User: The target is a DUF370 domain-containing protein from a Bacillota bacterium.

Target sequence: MFLHLGGCVVVPLEEVVTIVQIGREASSPDTAAFLKAAEKEGLVMNIAPDQASSATVTTKGVYLSSISAATLSKRARDLAPLRGGPLGATGS

Starting antibody Fv, numbered sequentially along each chain: VH: QVQLQQSGAELARPGASVKLSCKATGYTSTYDAMQWVKQRPGQGMEWIGAIMAEFGMTRYTQKFKGKATLTADKSSSTAFMQLRSLASEDSAVYYCARRNPEDGPIDRWYWGQGTTLTVSS VL: QAVVTQESALTTSPGETVTLTCRSSTGAGVSDHFDNWVQEKPDHLFTGLIGGDTVRGPGVPARFSGSLIGDKAALTITGAQTEDEAIYFCALKQSPVEVFGGGTKLTVL

Folding the sequences together gives this model.
Amino acid sequence: MFLHLGGCVVVPLEEVVTIVQIGREASSPDTAAFLKAAEKEGLVMNIAPDQASSATVTTKGVYLSSISAATLSKRARDLAPLRGGPLGATGS
Amino acid sequence: QVQLQQSGAELARPGASVKLSCKATGYTSTYDAMQWVKQRPGQGMEWIGAIMAEFGMTRYTQKFKGKATLTADKSSSTAFMQLRSLASEDSAVYYCARRNPEDGPIDRWYWGQGTTLTVSS
Amino acid sequence: QAVVTQESALTTSPGETVTLTCRSSTGAGVSDHFDNWVQEKPDHLFTGLIGGDTVRGPGVPARFSGSLIGDKAALTITGAQTEDEAIYFCALKQSPVEVFGGGTKLTVL
Repeated sequence: MFLHLGGCVVVPLEEVVTIVQIGREASSPDTAAFLKAAEKEGLVMNIAPDQASSATVTTKGVYLSSISAATLSKRARDLAPLRGGPLGATGS
Repeated sequence: QVQLQQSGAELARPGASVKLSCKATGYTSTYDAMQWVKQRPGQGMEWIGAIMAEFGMTRYTQKFKGKATLTADKSSSTAFMQLRSLASEDSAVYYCARRNPEDGPIDRWYWGQGTTLTVSS
Repeated sequence: QAVVTQESALTTSPGETVTLTCRSSTGAGVSDHFDNWVQEKPDHLFTGLIGGDTVRGPGVPARFSGSLIGDKAALTITGAQTEDEAIYFCALKQSPVEVFGGGTKLTVL
């Protein structure tokens, strides 16, 4: 099962930890601090060159996408009922 | 002052497991990765892996996948490394290290004092 | 996975300038990959000296400086002192992991 993040980028659904909203008024200072730290570690892949709307946090890195967190979370949920895979979503 | 305080020396038998700890004090942020390094005499430095405690995001050098397990407790600002199936080659000094975000643009590592592990039959 | 290469040993004298180098076996530029210079003194005393943007850490003597030149990271000690005798490691990012060089033993005679 793969979650499509846009830009021909996919990640294994089982690696997804959470999907968070960005690019608007941040809902959590903790999320912003985490993303800055992950960027310093070289673990952020930006696939939204203009305006990122979401960050998909995986066990191996963070992906910034122009697709909204709501849309990506729905895609993940539509995949998960077929397998009952573990998926957490933040931002709800 | 920021400080990393590691747990005391360990003596273990082959096949056992050990859990090492690293407590961070003086930091106001818990989001930077805690890194773990192995040093044996004459062997230089081997980077084992790192944990970012916020979402439990871990990464490991391939050699240590299955050998080391990194966990963290945000409330106590303590990171842990479990080493399993101990063998003589696991005898080493193990360090934790991390950055201090309050240093501003400076991103050098601060180091713990090390924990010596001896695996003997 | 790339090998990180450093001089195995260097000798200098008090007051002289010495430069240690660090590079990746890939030959790629190090400006996006360099992470840290680390000093090891006797009894396993590790000190981070220079971070990824080559800025010197708090409490690190001003004689230590870092630079990035093409495929090399450099640590320069301007006016070496006897207490600078140590082993110096560099670390490069090879996302998602870090790789250390073999270390340079600096002798100050």

Advisor: All structures and outcomes here are computed predictions, with no experimental confirmation.

User: What does the first trial, heavy-chain Y31→D + A33→V + E54→K, do?

Advisor: It scores below the starting design, which remains the reference. Heavy-chain Y31 originally hydrogen-bonds to target D30 and rests against target A33 and F34, while heavy-chain A33 meets target E41 and heavy-chain E54 meets target F34. The variant has no reliable pose, so losing the tyrosine's contacts is only a possible cause.

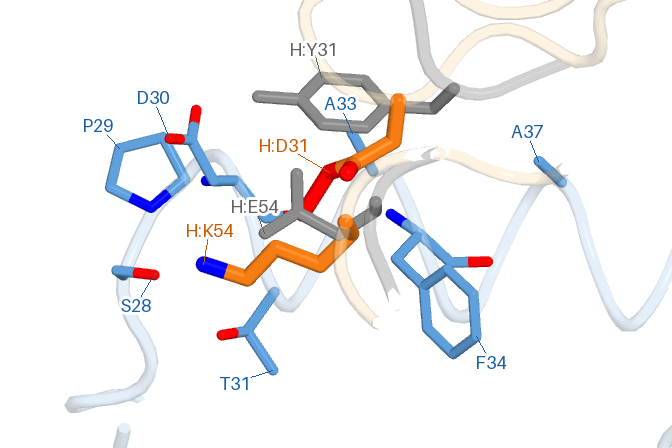
Heavy-chain Y31→D + E54→K near target D30, A33 and F34, with old side chains gray, new ones orange and target residues blue. Dashes in these pictures mark polar contacts in a single prediction; the discussion ignores those that don't recur across predictions.

User: And heavy-chain F55→N + D107→E?

Advisor: Predicted affinity is far lower. In the reference, heavy-chain F55 covers a largely hydrophobic patch of target V17, T18, F34 and V57, whereas heavy-chain D107 only grazes target K40. The new contacts are uncertain, but a small polar asparagine probably cannot replace that ring.

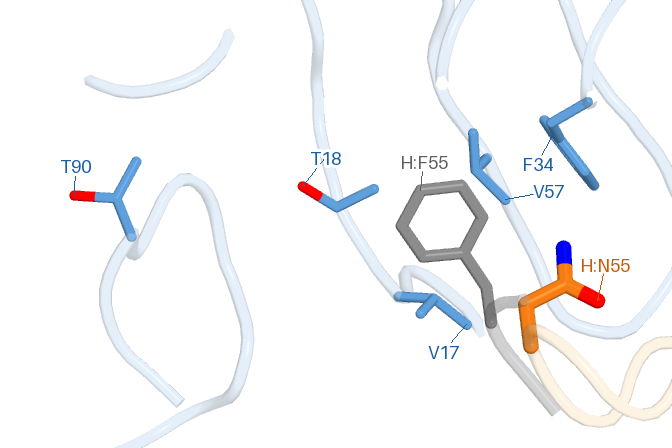
Heavy-chain F55→N beside target V17, T18, F34 and V57.

User: What about heavy-chain R99→K + G104→Q?

Advisor: It comes out behind in the prediction. The reference's arginine forms a salt bridge with target E41, and its glycine brushes target K40. Lysine keeps the charge but may lack the reach needed, though without a dependable pose neither swap can be singled out.

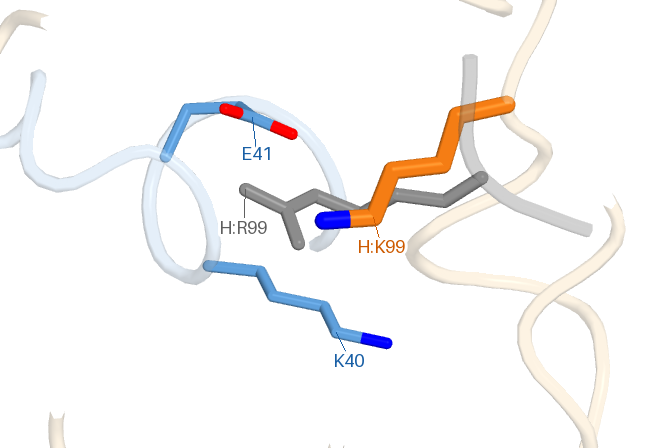
Heavy-chain R99→K near target K40 and E41.

User: How does heavy-chain E54→I + F55→D + M57→T fare?

Advisor: It is a far poorer predicted binder. All three original residues touch target F34, and the methionine also reaches target L43, T59 and G61. The variant cannot be placed with confidence. Putting a charged aspartate against the hydrophobic patch is one likely cost.

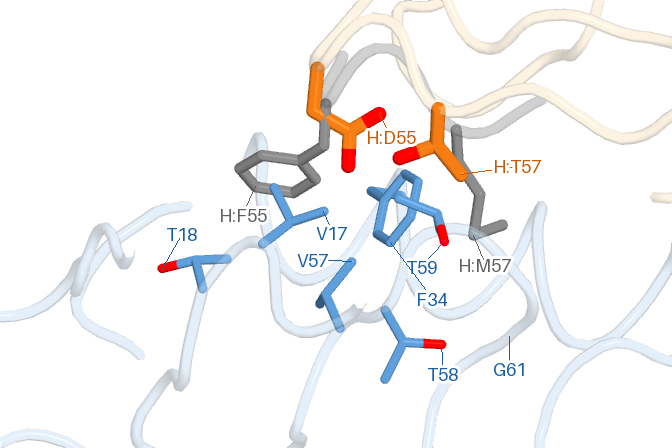
Heavy-chain F55→D + M57→T, overlaid on the reference pose, near target V17, F34, V57 and T59.

User: What happens with heavy-chain F55→Y + P105→E?

Advisor: It comes out ahead in the prediction, and both swaps enter the reference. The tyrosine keeps a ring against target T18 and F34, trades target V17 and V57 for V20, and hydrogen-bonds to target T31. Heavy-chain M57 also gains contact with target V62. Heavy-chain position 105 has no lasting contact before or after, so the tyrosine is the likelier contributor, although it is not tested alone.

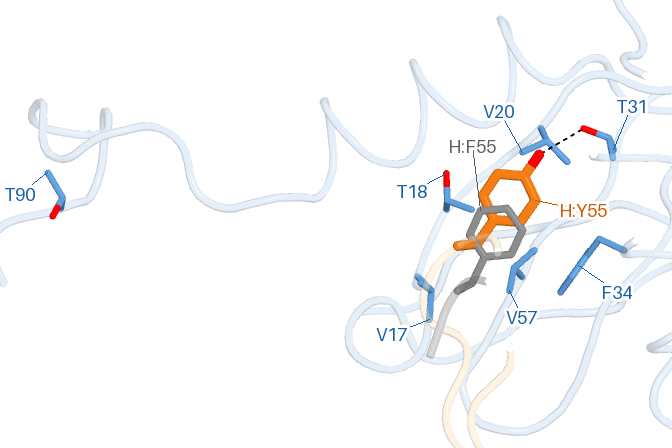
Heavy-chain F55→Y among target T18, V20, T31 and F34.

User: And heavy-chain T30→K + A33→V + light-chain K93→R?

Advisor: Predicted affinity is about the same, so the reference stands. Heavy-chain K30 makes a salt bridge to target D30 where threonine had no stable contact, and heavy-chain V33 sits more fully against target E41. Light-chain R93 keeps the hydrogen bond to the target K40 backbone and adds contact with target G42. However, heavy-chain M52 loses target A37 and heavy-chain E54 loses target F34, perhaps cancelling the gains.

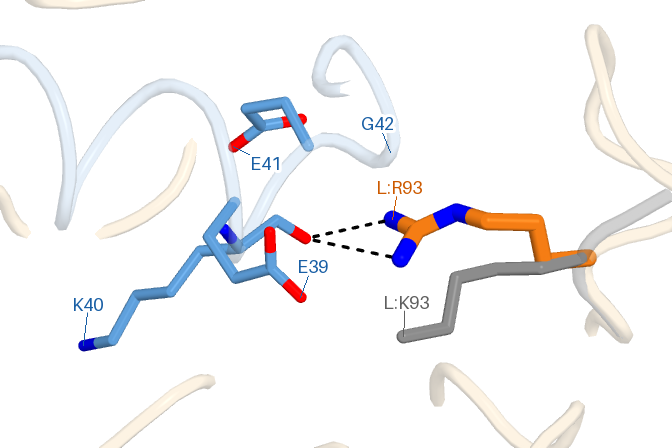
Light-chain K93→R near target K40, E41 and G42, with the old binder overlaid on the new pose.

User: What does heavy-chain E54→A + M57→I do?

Advisor: It is predicted to weaken binding. Alanine removes a negative charge close to target D30 but also gives up contact with target F34. Isoleucine keeps target F34 and V57 while exchanging G61 and V62 for L43 and K60. The lost packing may outweigh any relief from charge repulsion.

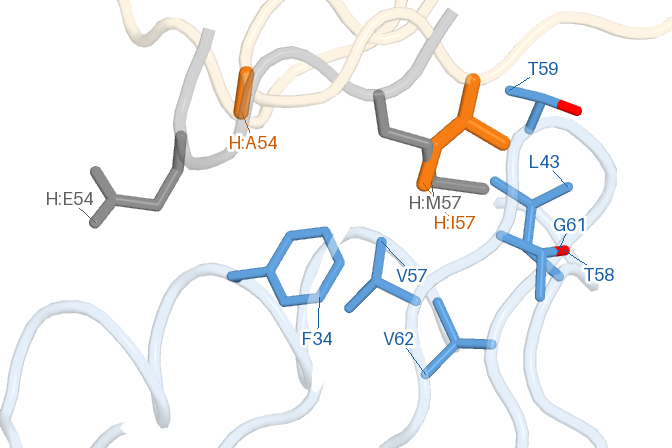
Heavy-chain E54→A + M57→I near target F34, L43 and V57.

User: How about heavy-chain Y31→N + A33→V + P101→Y?

Advisor: This is a better predicted binder and becomes the reference. Where proline had no lasting contact, heavy-chain Y101 lies along target A37, K40 and E41 and hydrogen-bonds to that glutamate, which the valine also meets. Heavy-chain N31 keeps target A33 and F34 but loses D30. Broader coverage of the target helix plausibly explains the gain, though no swap is isolated.

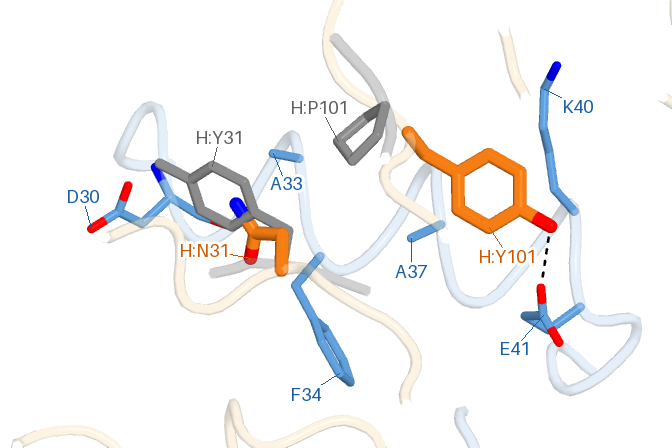
Heavy-chain Y31→N + P101→Y along target A33, F34, A37, K40 and E41.

User: And heavy-chain M57→H + Y101→E?

Advisor: It scores far below the reference, with no trustworthy pose. The swaps remove the methionine lying against target F34, L43, K60 and G61, and the tyrosine on the helix. Histidine is more polar than methionine, and the new glutamate could repel target E41, so both may hurt.

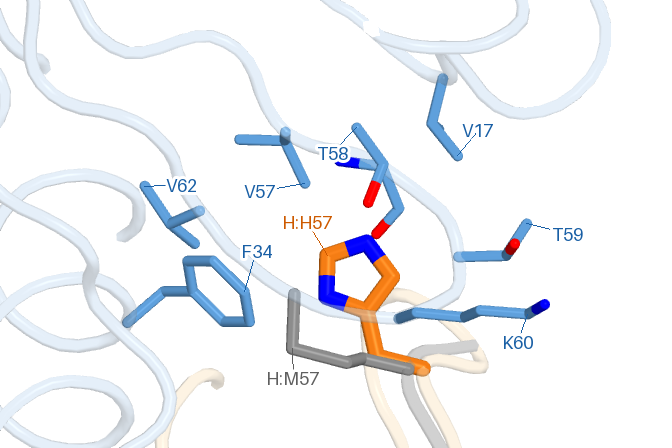
Heavy-chain M57→H, overlaid on the reference pose, near target F34, V57 and K60.

User: What comes of heavy-chain M57→I + N100→D + light-chain P96→S?

Advisor: It comes out roughly level in the prediction and is not kept. Isoleucine retains target F34, L43 and K60, trading G61 for V57. Heavy-chain position 100 makes no stable contact either way, and light-chain position 96 only skims the target. Elsewhere, light-chain K93 gains contact with target E41 while light-chain S95 loses its hydrogen bond to target G42.

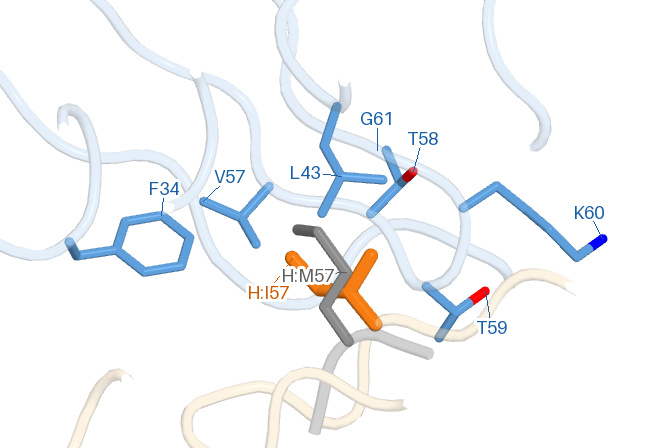
Heavy-chain M57→I beside target F34, L43, V57 and K60.

User: What about heavy-chain Y55→M + M57→L?

Advisor: Predicted affinity is much lower. In this reference the tyrosine spans target V17, T18, F34 and V57, of which methionine keeps only F34. Leucine touches target L43 and T59 but loses F34, K60 and G61. Both replacements are hydrophobic, which suggests that shape matters here too.

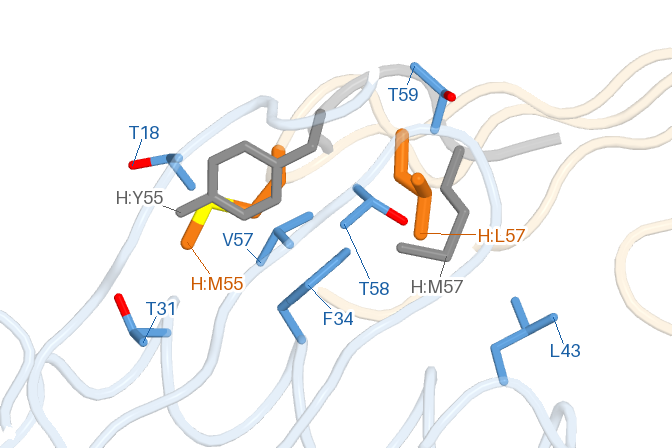
Heavy-chain Y55→M + M57→L near target T18, F34, L43 and T59.

User: And heavy-chain M52→Q + light-chain S95→N?

Advisor: It falls far behind in the prediction. The reference's methionine rests on target F34, A37 and A38, and its serine hydrogen-bonds to the target G42 backbone. The variant's placement is unresolved, but a polar amide probably suits that nonpolar helix face poorly.

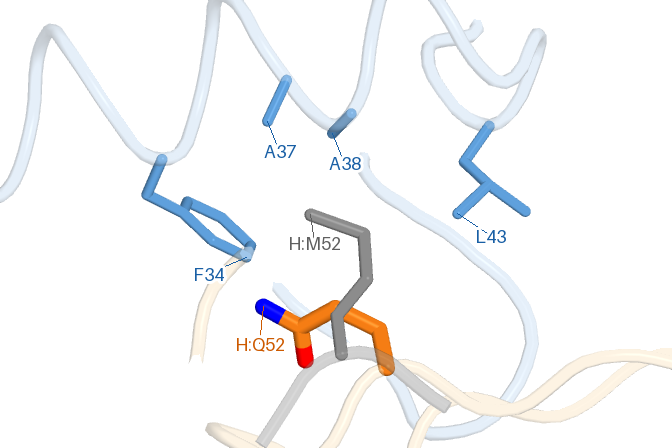
Heavy-chain M52→Q facing target F34, A37 and A38.

User: How does heavy-chain M57→I + light-chain K93→R do?

Advisor: It scores above the reference and replaces it. Isoleucine keeps target F34, L43 and K60 but drops G61. Arginine loses the lysine's hydrogen bond to the target K40 backbone and only grazes the surface, and light-chain S95 loses its bond to target G42. These contacts do not explain the gain, and neither swap brings an improvement in its earlier combinations.

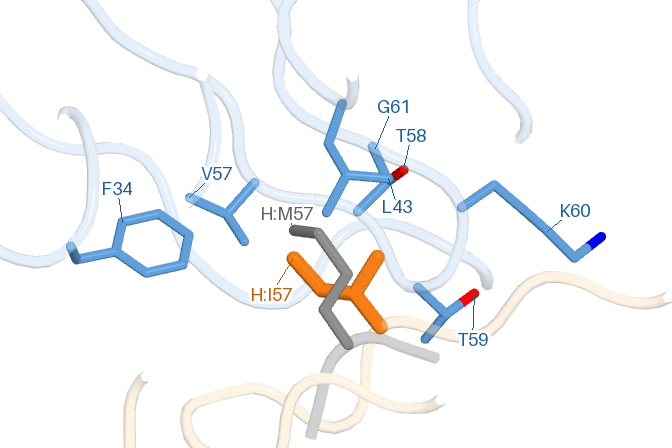
Heavy-chain M57→I among target F34, L43, K60 and G61.

User: What does heavy-chain M52→F + light-chain T54→N + P96→S do?

Advisor: It is predicted to weaken binding greatly. Phenylalanine adds target A38 and L43 to the methionine's contacts with F34 and A37. Light-chain S96 gains a hydrogen bond to the target G42 backbone, while light-chain position 54 stays off the interface. Heavy-chain N31 loses target F34, but on the whole the contacts give little warning of this drop.

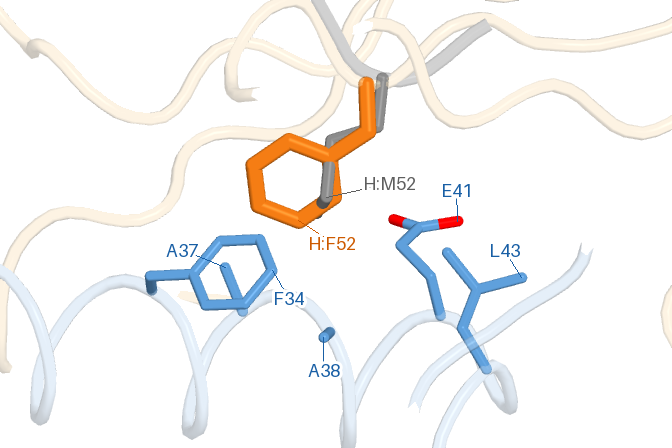
Heavy-chain M52→F near target F34, A37, A38 and L43.

User: And heavy-chain M52→F + light-chain S95→G?

Advisor: It too scores far below the reference. The ring keeps target F34 and A37 and adds E41 and L43, glycine gives up the serine's faint contact with target G42, and heavy-chain N31 again loses target F34. A rigid ring may fit this site less well than flexible methionine.

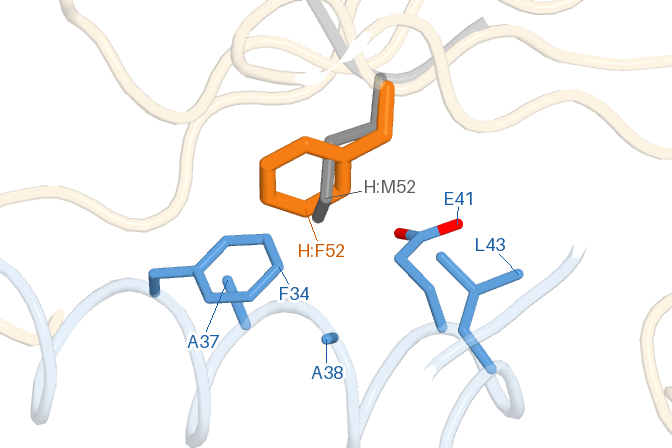
Heavy-chain M52→F beside target F34, A37, E41 and L43.

User: What about heavy-chain M52→F + light-chain D32→S + P96→S?

Advisor: It is a much poorer predicted binder. The ring meets target A38 as well as F34 and A37, light-chain S96 hydrogen-bonds to the target G42 backbone, and light-chain position 32 has no lasting contact either way. Heavy-chain M52→F is common to three large drops, making it the likely cause, though it never appears alone.

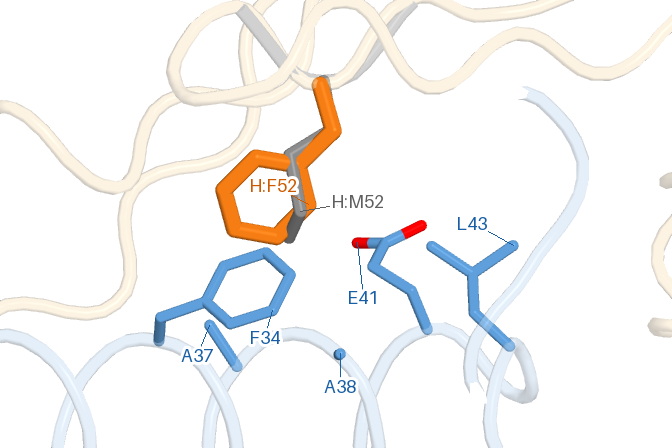
Heavy-chain M52→F facing target F34, A37 and A38.

User: How does heavy-chain N31→F + light-chain E98→W fare?

Advisor: Predicted affinity is far lower. In the reference, the asparagine touches target F34 and the glutamate has no stable target contact. No reliable pose emerges, so the cause is unclear, although two added bulky rings might disturb the binding loops.

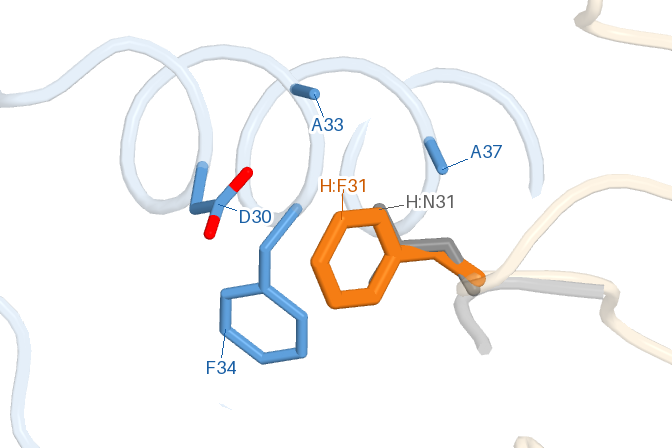
Heavy-chain N31→F near target D30, A33, F34 and A37.

User: Which design is best overall, and what does this target want?

Advisor: The best carries heavy-chain Y31→N + A33→V + F55→Y + M57→I + P101→Y + P105→E + light-chain K93→R. It is a far better predicted binder than the start, with moderate confidence in its modelled interface.

Final sequence: VH: QVQLQQSGAELARPGASVKLSCKATGYTSTNDVMQWVKQRPGQGMEWIGAIMAEYGITRYTQKFKGKATLTADKSSSTAFMQLRSLASEDSAVYYCARRNYEDGEIDRWYWGQGTTLTVSS VL: QAVVTQESALTTSPGETVTLTCRSSTGAGVSDHFDNWVQEKPDHLFTGLIGGDTVRGPGVPARFSGSLIGDKAALTITGAQTEDEAIYFCALRQSPVEVFGGGTKLTVL

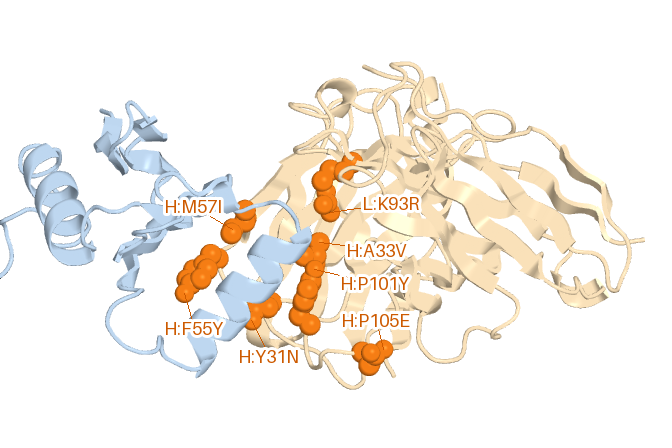
The final complex, with the target pale blue, the binder pale orange and side chains that differ from the start as orange spheres.

The predictions favor an interface carried by the heavy chain and centered on target F34 and E41. Around target F34, they favor an aromatic ring at heavy-chain 55, with tyrosine covering target V17, T18 and V57. Alongside it, they prefer flexible methionine at heavy-chain 52 against the helix, and isoleucine or methionine at heavy-chain 57 toward target L43. Heavy-chain N31 and E54 complete the packing on target F34, and heavy-chain T58 pairs its backbone with target T59.

Around target E41, they favor salt bridges from heavy-chain R59 and R99, a compact valine at heavy-chain 33, and a tyrosine at heavy-chain 101 that both covers the helix and hydrogen-bonds to the glutamate.

Because the swaps come in groups, what to avoid is an inference. The predictions disfavor designs with a nonaromatic residue at heavy-chain 55, phenylalanine or glutamine at 52, threonine, histidine or leucine at 57, lysine at 99, or glutamate at 101. Extra contacts alone do not ensure higher predicted affinity.